Substitutions in a nanobody against a PspA/IM30 family protein

The target was a PspA/IM30 family protein from Lentisphaerota, possibly a single domain of it: MKSAFELAMERLGGNIRQYSDEQKEQLAEVDRLYESKIAQAKFAAADRLKKASNDSAQQEQIQNDLAVELRSLEEQRERKKEELRKQFNG

The starting nanobody, numbered sequentially along its chain, was: DVQLVESGGGVVQPGGSLRLSCVASGYTLSDSLFGWYRQAPGKEREKVAHIVNPYFINYADSAKGRFTISRDESKNTVYLQMNSLRPEDTAAYYCRAFTLDTIEFYWGQGTLVTVSS

Computed backbone of the complex, before any changes:
């Protein structure tokens, strides 16, 4: 019977933080696509801010809308990565 | 299903140019990332470039200034323009696609590029 230490080492033993090269690339590709979505949201907000002249209420609304959108994109990114990680385990 | 078919490889002299094409067939790829990878004999496969759209492109250091990735949506095709080719660019070149909606990853079969005197 394997010891508790030996069982823990098998679970942790160099495989727990070690995705295959393909799996690492897949996770990175999810990140790259969401990074482009985040950058697009920031560019669109920057353009809207330029057009908002001296209207401080409009400027505040634009910044709040961006913050909500960025939070949503980060949550989506993490959900997609978790879905992908579940595929790694079958 | 998406299928990726590369073409445009061949034999060229150092300093020459080649244009690789990757035609995606099947599903239209919205929210997709495309990339070019290469594998030289005895080496690990490495990324050369990736593209989401014309504003979101990245190159490996070995490709910067010499290679250009581009995408033609109307032809469902991704290109790699390779200029100032060197013997160390000799490799099999692979197209890769990632589709966010379905979380699917695709490889092409590869096209061989040989740069030699």
């Amino acid at each position: 019977m394997k010891s508790a230490f030996e069982l823990a080492m098998e679970r942790l033993g160099g495989n727990i933080r070690q995705y295959s090269d393909e799996q690492k690339e897949q996770l990175a590709e999810v990140d790259r696509l969401y990074e482009s979505k985040i950058a697009q949201a920031k560019f669109a907000a920057a353009d809207r801010l330029k057009k908002a002249s001296n209207d401080s209420a409009q400027q505040e609304q634009i910044q709040n809308d961006l913050a909500v959108e960025l939070r949503s994109l980060e949550e989506q990114r993490e959900r997609k990565k978790e879905e992908l990680r579940k595929q790694f385990n079958g | 299903d998406v299928q990726l078919v590369e073409s445009g490889g061949g034999v060229v002299q150092p300093g020459g140019s080649l244009r690789l094409s990757c035609v995606a067939s099947g599903y239209t790829l919205s929210d997709s990332l495309f990339g070019w990878y290469r594998q030289a004999p005895g080496k690990e496969r490495e990324k050369v470039a990736h593209i989401v759209n014309p504003y979101f492109i990245n190159y490996a250091d070995s490709a910067k200034g010499r290679f250009t990735i581009s995408r033609d949506e109307s032809k469902n095709t991704v290109y790699l323009q390779m200029n100032s080719l060197r013997p160390e660019d000799t490799a099999a070149y692979y197209c890769r696609a990632f589709t966010l909606d379905t979380i699917e990853f695709y490889w092409g079969q590869g096209t061989l590029v040989t740069v030699s005197s």

Every structure and binding outcome here was computed, and none was measured.

In trial 1, the CDR3 substitutions I103->P and F105->R gave far weaker computed binding than the starting design. I103 had rested against target K80, E83 and L84, and F105 against target Q26, E29 and L84. The variant could not be placed reliably, so its contacts were unknown, although disturbing both hydrophobic neighbors of L84 may have been costly. The starting design remained the current lead.

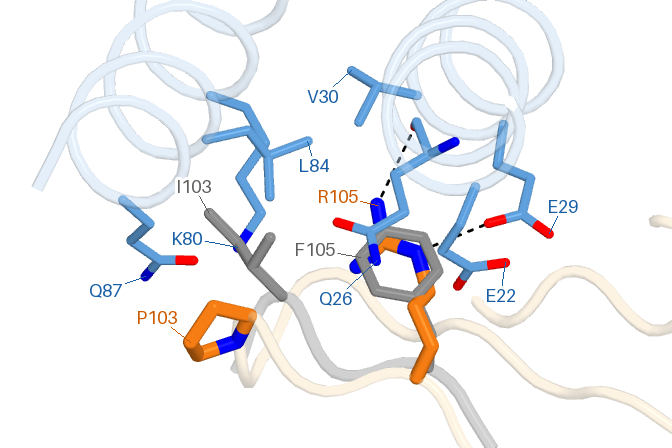
I103->P and F105->R near target E22, Q26, E29, K80 and L84, with old side chains gray, new ones orange and target residues blue. Here and below, any dashes link polar atoms that lie close in one sampled model; a bond that most other predictions lack is treated as absent in the text.

Trial 2, with V52->I in CDR2 and I103->P, showed essentially no change in predicted affinity. The larger I52 added target R32 to valine's contacts with target L33 and S36. P103 kept target L84 and made a backbone hydrogen bond to Q26, but lost K80 and E83. Gains and losses may have canceled, and neither substitution was kept.

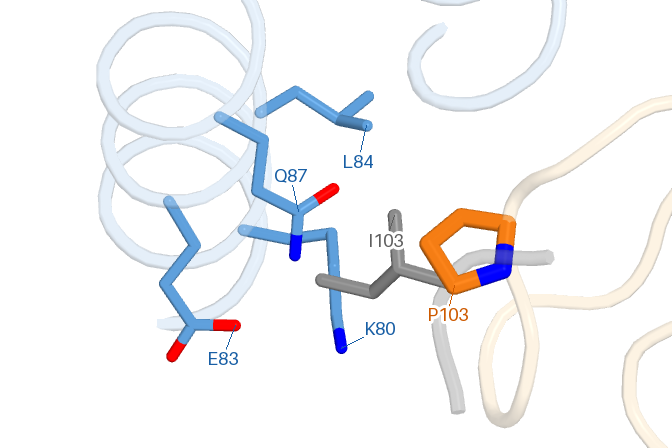
I103->P beside target K80, E83, L84 and Q87.

In trial 3, given H50->S and N53->S in CDR2, predicted binding dropped. H50 had lain against target R32, which the short serine scarcely reached. Position 53 exchanged a marginal contact with target Q40 for an equally marginal one with S36. Lost coverage of R32 was the likelier cause, and the pair was discarded.

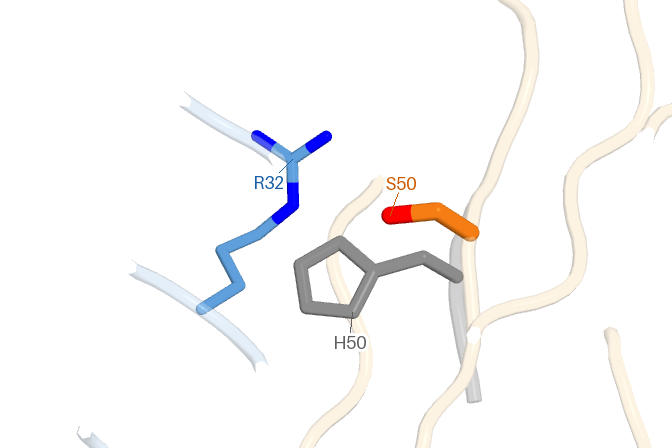
H50->S beside target R32.

Swapping in F98->L and I103->L, both in CDR3, left trial 4 with about as good a predicted binder as the current lead. L98 retained target E29 and V30 but lost target L33, while L103 preserved the contacts of isoleucine. Binder L100 gained a backbone hydrogen bond to target K80. Both sites apparently tolerated another hydrophobic side chain, but the lead stood.

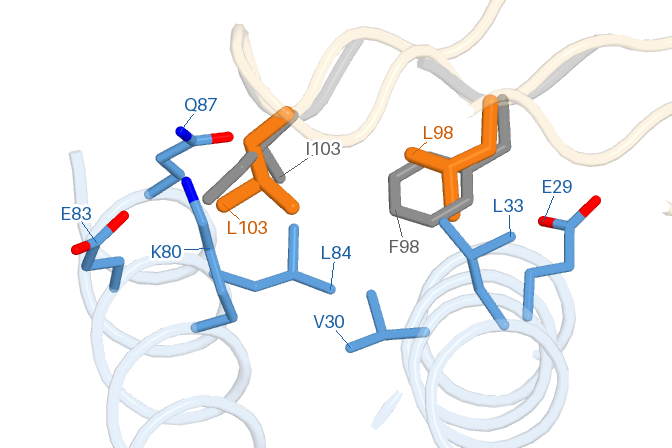
F98->L and I103->L among target E29, V30, L33, K80, E83 and L84.

Trial 5 combined V52->I with F105->R, and its predicted binding was judged better. I52 again reached target R32. R105 gave up target E29 and L84, kept Q26 and formed a salt bridge with E22, a suitable pairing for this acidic stretch of helix. Nearby, binder F98 gained target Q26, and binder L100 gained target V30. Each substitution had appeared without benefit alongside I103->P, which cast suspicion on the proline, but neither had been tested alone. This variant became the current lead.

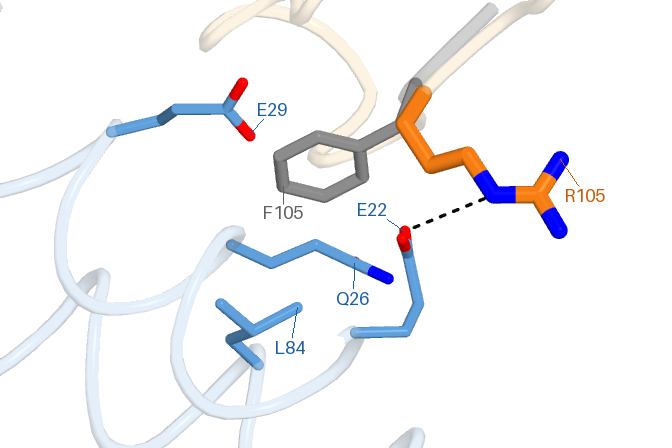
F105->R near target E22, Q26, E29 and L84.

In trial 6, N58->Y in CDR2 and I103->P made for a worse predicted binder. Position 58 had no lasting target contact with either side chain. P103 touched target Q87 in place of K80, E83 and L84. Proline offers less reach than isoleucine and restricts the backbone, either of which could have spoiled the fit. The lead was retained.

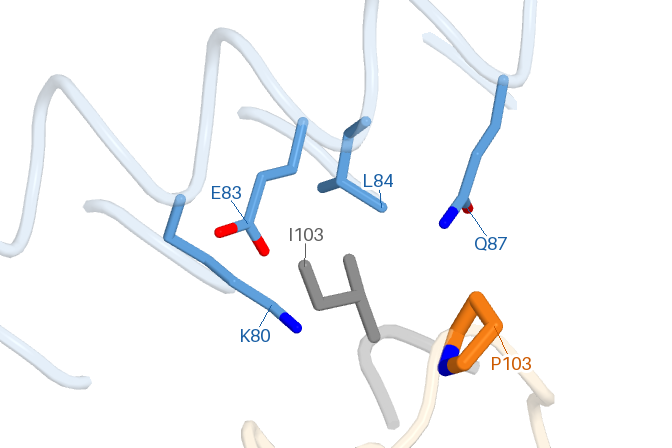
I103->P with target K80, E83, L84 and Q87.

For trial 7, S32->G in CDR1 with I103->P gave much weaker computed binding, and the pair was dropped. S32 had only grazed target L33, and no dependable model of the new complex emerged. Glycine may have loosened CDR1, but there was also a pattern at position 103: all the proline variants that carried R105 had fared worse than their leads.

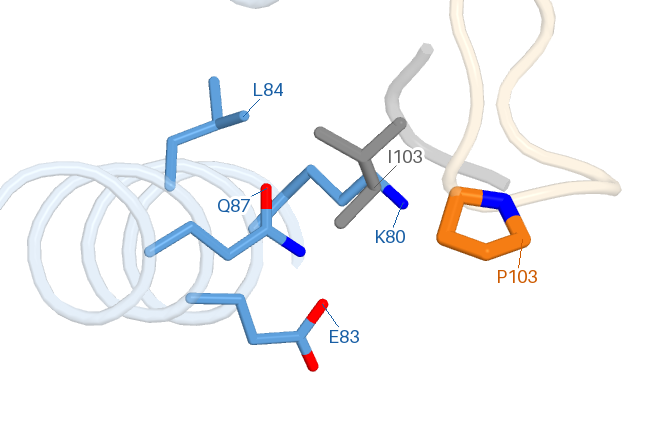
I103->P shown against target K80, E83, L84 and Q87.

Trial 8, carrying N53->S in CDR2 and L100->V in CDR3, showed a large loss in predicted affinity. In the current lead, N53 hydrogen-bonded to target S36. L100 lay against target V30, L33, Y34 and K80, with a backbone hydrogen bond to K80. The variant's position on the target was uncertain, but the shorter valine may have failed to fill this largely hydrophobic site. Neither substitution was kept.

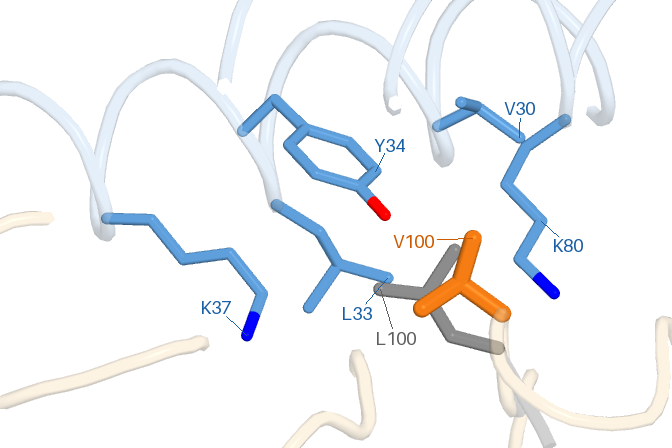
L100->V near target V30, L33, Y34, K37 and K80.

With the CDR3 substitutions F98->Y and D101->E in trial 9, predicted binding fell sharply, and the lead stood. Y98 kept target E29, V30 and L33 but lost Q26, which gained a hydrogen bond to binder R105. Position 101 only brushed target K80, before and after. These small shifts did not explain so large a drop, though a hydroxyl may have been unwelcome in such nonpolar surroundings.

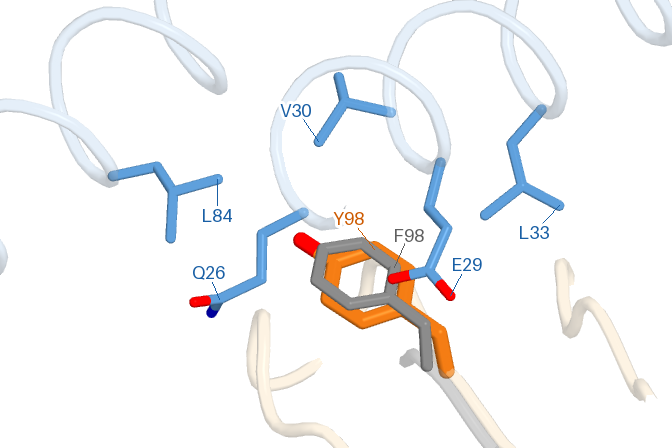
F98->Y among target Q26, E29, V30, L33 and L84.

In trial 10, swapping in R96->A and D101->V in CDR3 left a weaker predicted binder. R96 had formed salt bridges with target E22 and E29, and D101 had been at the fringe of target K80. Neither replacement held any contact. Binder R105 picked up a salt bridge with E29 but lost its close fit against E22 and Q26, and framework Y37 lost its hydrogen bond to target E25. One arginine seemingly could not do the work of two, and the variant was set aside.

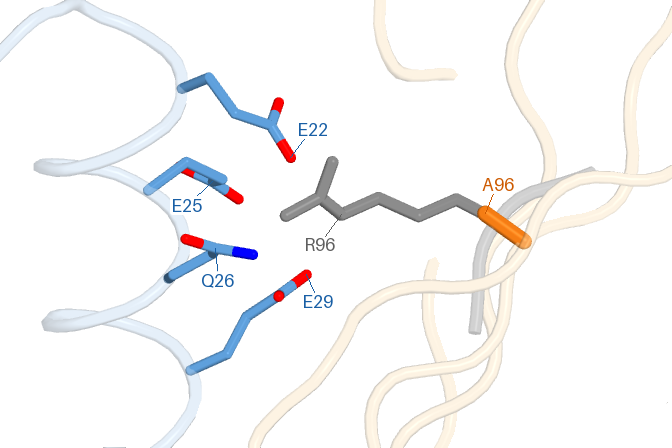
R96->A facing target E22, E25, Q26 and E29.

Trial 11 introduced F56->Q in CDR2 and T102->I in CDR3, and its predicted binding was judged far worse. The F56 ring had covered target E35, S36 and A39, whereas T102 had hardly met target Q87. No trustworthy arrangement was found for the variant. A flexible, polar glutamine was plausibly a poor replacement for a flat ring over small helix residues, although its effect was not isolated. The lead was unchanged.

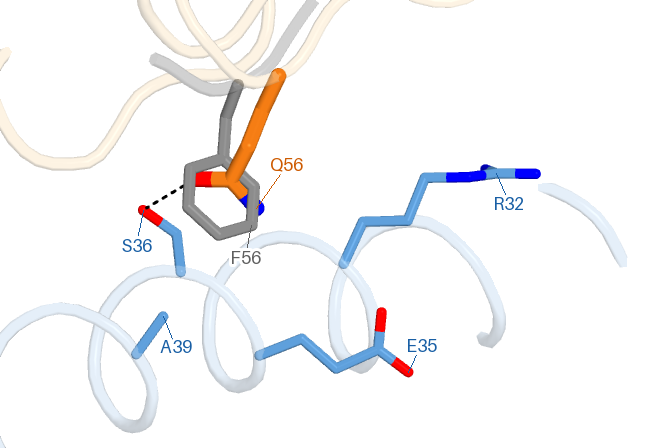
F56->Q near target R32, E35, S36 and A39.

In trial 12, N58->Y in CDR2 and E104->R in CDR3 made for a better predicted binder. Neither position touched the target consistently, before or after, so direct contacts did not explain the gain. An unfavorable approach of framework K47 to target R32 disappeared, but that had also happened in trial 6, which shared Y58. Replacing a negative charge with a positive one may have suited the target's acidic patch from a distance. This variant became the current lead.

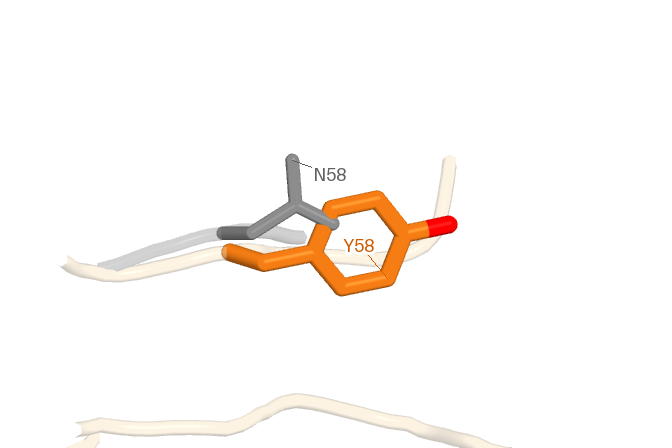
N58->Y, with no target residue close enough to be drawn.

For trial 13, L33->M in CDR1 and I52->T in CDR2 gave far weaker computed binding. Binder L33 had contacted target E29, R32 and L33, and I52 had shared the latter two while also reaching S36. The variant had no well-defined binding position. A more flexible methionine beside a smaller, polar threonine may have undermined this shared hydrophobic patch, and both were rejected.

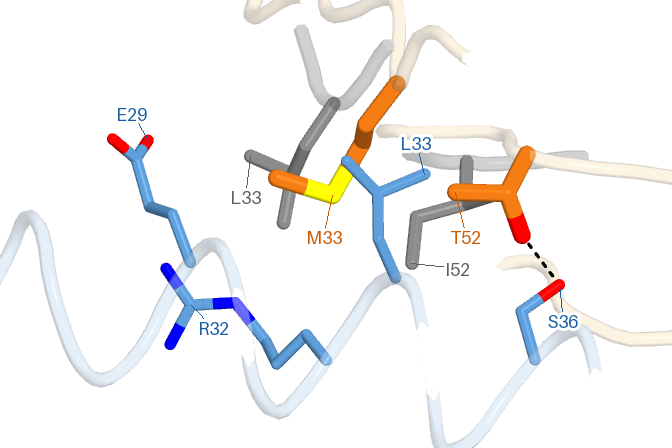
L33->M and I52->T near target E29, R32, L33 and S36.

Trial 14, with I103->L and R105->Q in CDR3, showed no appreciable change in predicted affinity. L103 again preserved the contacts with target K80, E83 and L84, while the backbone hydrogen bond to target Q87 passed from binder position 103 to T102. Q105 lost target Q26 and replaced the salt bridge to E22 with a hydrogen bond. A neutral polar partner for E22 therefore seemed adequate here, but the lead stayed in place.

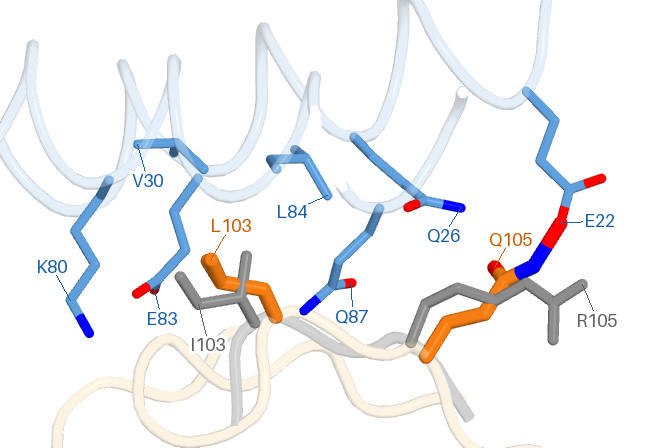
I103->L and R105->Q near target E22, Q26, K80, E83, L84 and Q87.

Given D31->I in CDR1 and L100->G in trial 15, predicted binding dropped steeply. I31 could not replace the salt bridge from D31 to target K37. G100, having no side chain, lost target V30 and Y34 and kept only faint contact with target L33 and K80. Binder L33 and N53 also lost contacts. The result agreed with trial 8 in suggesting that position 100 needed bulk, though the missing salt bridge may have contributed. The pair was discarded.

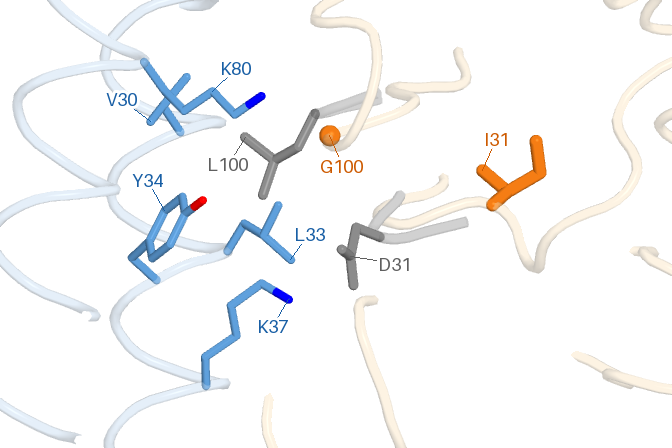
D31->I and L100->G near target V30, L33, Y34, K37 and K80.

In trial 16, swapping in D31->N and R105->F left a weaker predicted binder, and neither was adopted. N31 reduced the salt bridge with target K37 to a hydrogen bond. The restored F105 spread across target E22, E25, Q26 and E29 but could not pair with their charges. Binder R96 shifted its salt bridge from E22 to E25, and binder Y37 lost its hydrogen bond. Broader contact apparently did not make up for poorer charge matching.

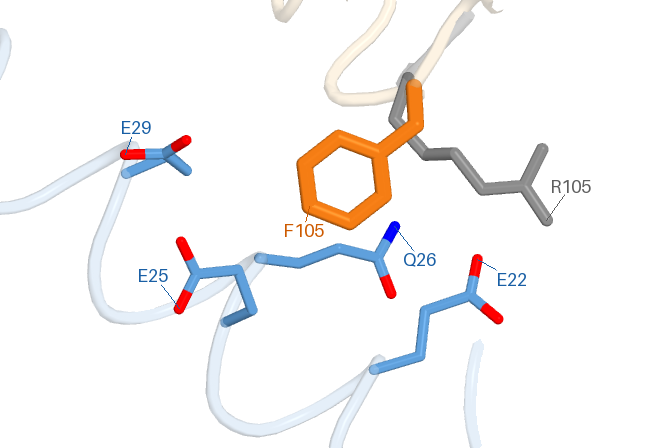
R105->F beside target E22, E25, Q26 and E29.

Trial 17 paired I52->L with F56->R in CDR2, and its predicted binding was judged far worse. I52 had fitted against target R32, L33 and S36, and F56 against S36 and A39. The new complex could not be modeled with confidence. Leucine's different branching may have mattered, but trial 11 had also suffered when F56 became polar, which pointed toward the lost ring. The lead was retained.

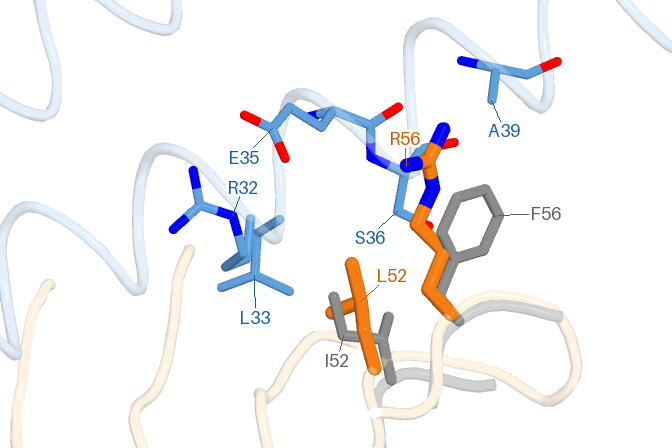
I52->L and F56->R, overlaid on the lead's pose, near target R32, L33, E35, S36 and A39.

The best design overall came from trial 12 and carried V52->I, N58->Y, E104->R and F105->R. It was predicted to bind far better than the starting design, with moderate confidence in the modeled interface. Its sequence was: DVQLVESGGGVVQPGGSLRLSCVASGYTLSDSLFGWYRQAPGKEREKVAHIINPYFIYYADSAKGRFTISRDESKNTVYLQMNSLRPEDTAAYYCRAFTLDTIRRYWGQGTLVTVSS

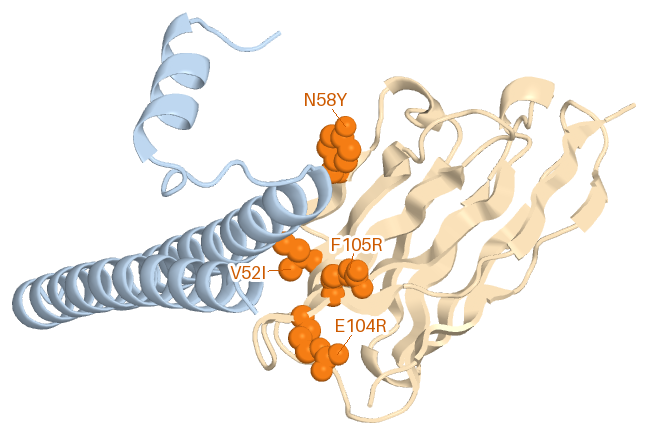
The whole final complex, with the target pale blue, the binder pale orange and the side chains that differ from the start as orange spheres.

Taken together, the predictions favored a hydrophobic center flanked by matched charges, with the caution that every trial changed two residues. At the center, binder F98 and L100 covered target V30, L33 and Y34, while I103 met target K80, E83 and L84. Leucine was tolerated at 98 and 103. Along the helix from target R32 to A39, the favored binder residues were L33, H50, I52 and an aromatic F56, with N53 hydrogen-bonding to target S36.

On the flanks, the predictions favored an acidic D31 opposite target K37, and positive or hydrogen-bonding groups opposite target E22, E25 and E29. These came from binder R96, Y37, K47 (which paired with E25 in the final model) and arginine or glutamine at 105. Y58 and R104 helped as a pair, for reasons the contacts left open. The predictions argued against proline at 103, especially with R105, smaller residues at 50 or 100, polar replacements at 52, 56 or 98, and removal of the charge at 31 or 96.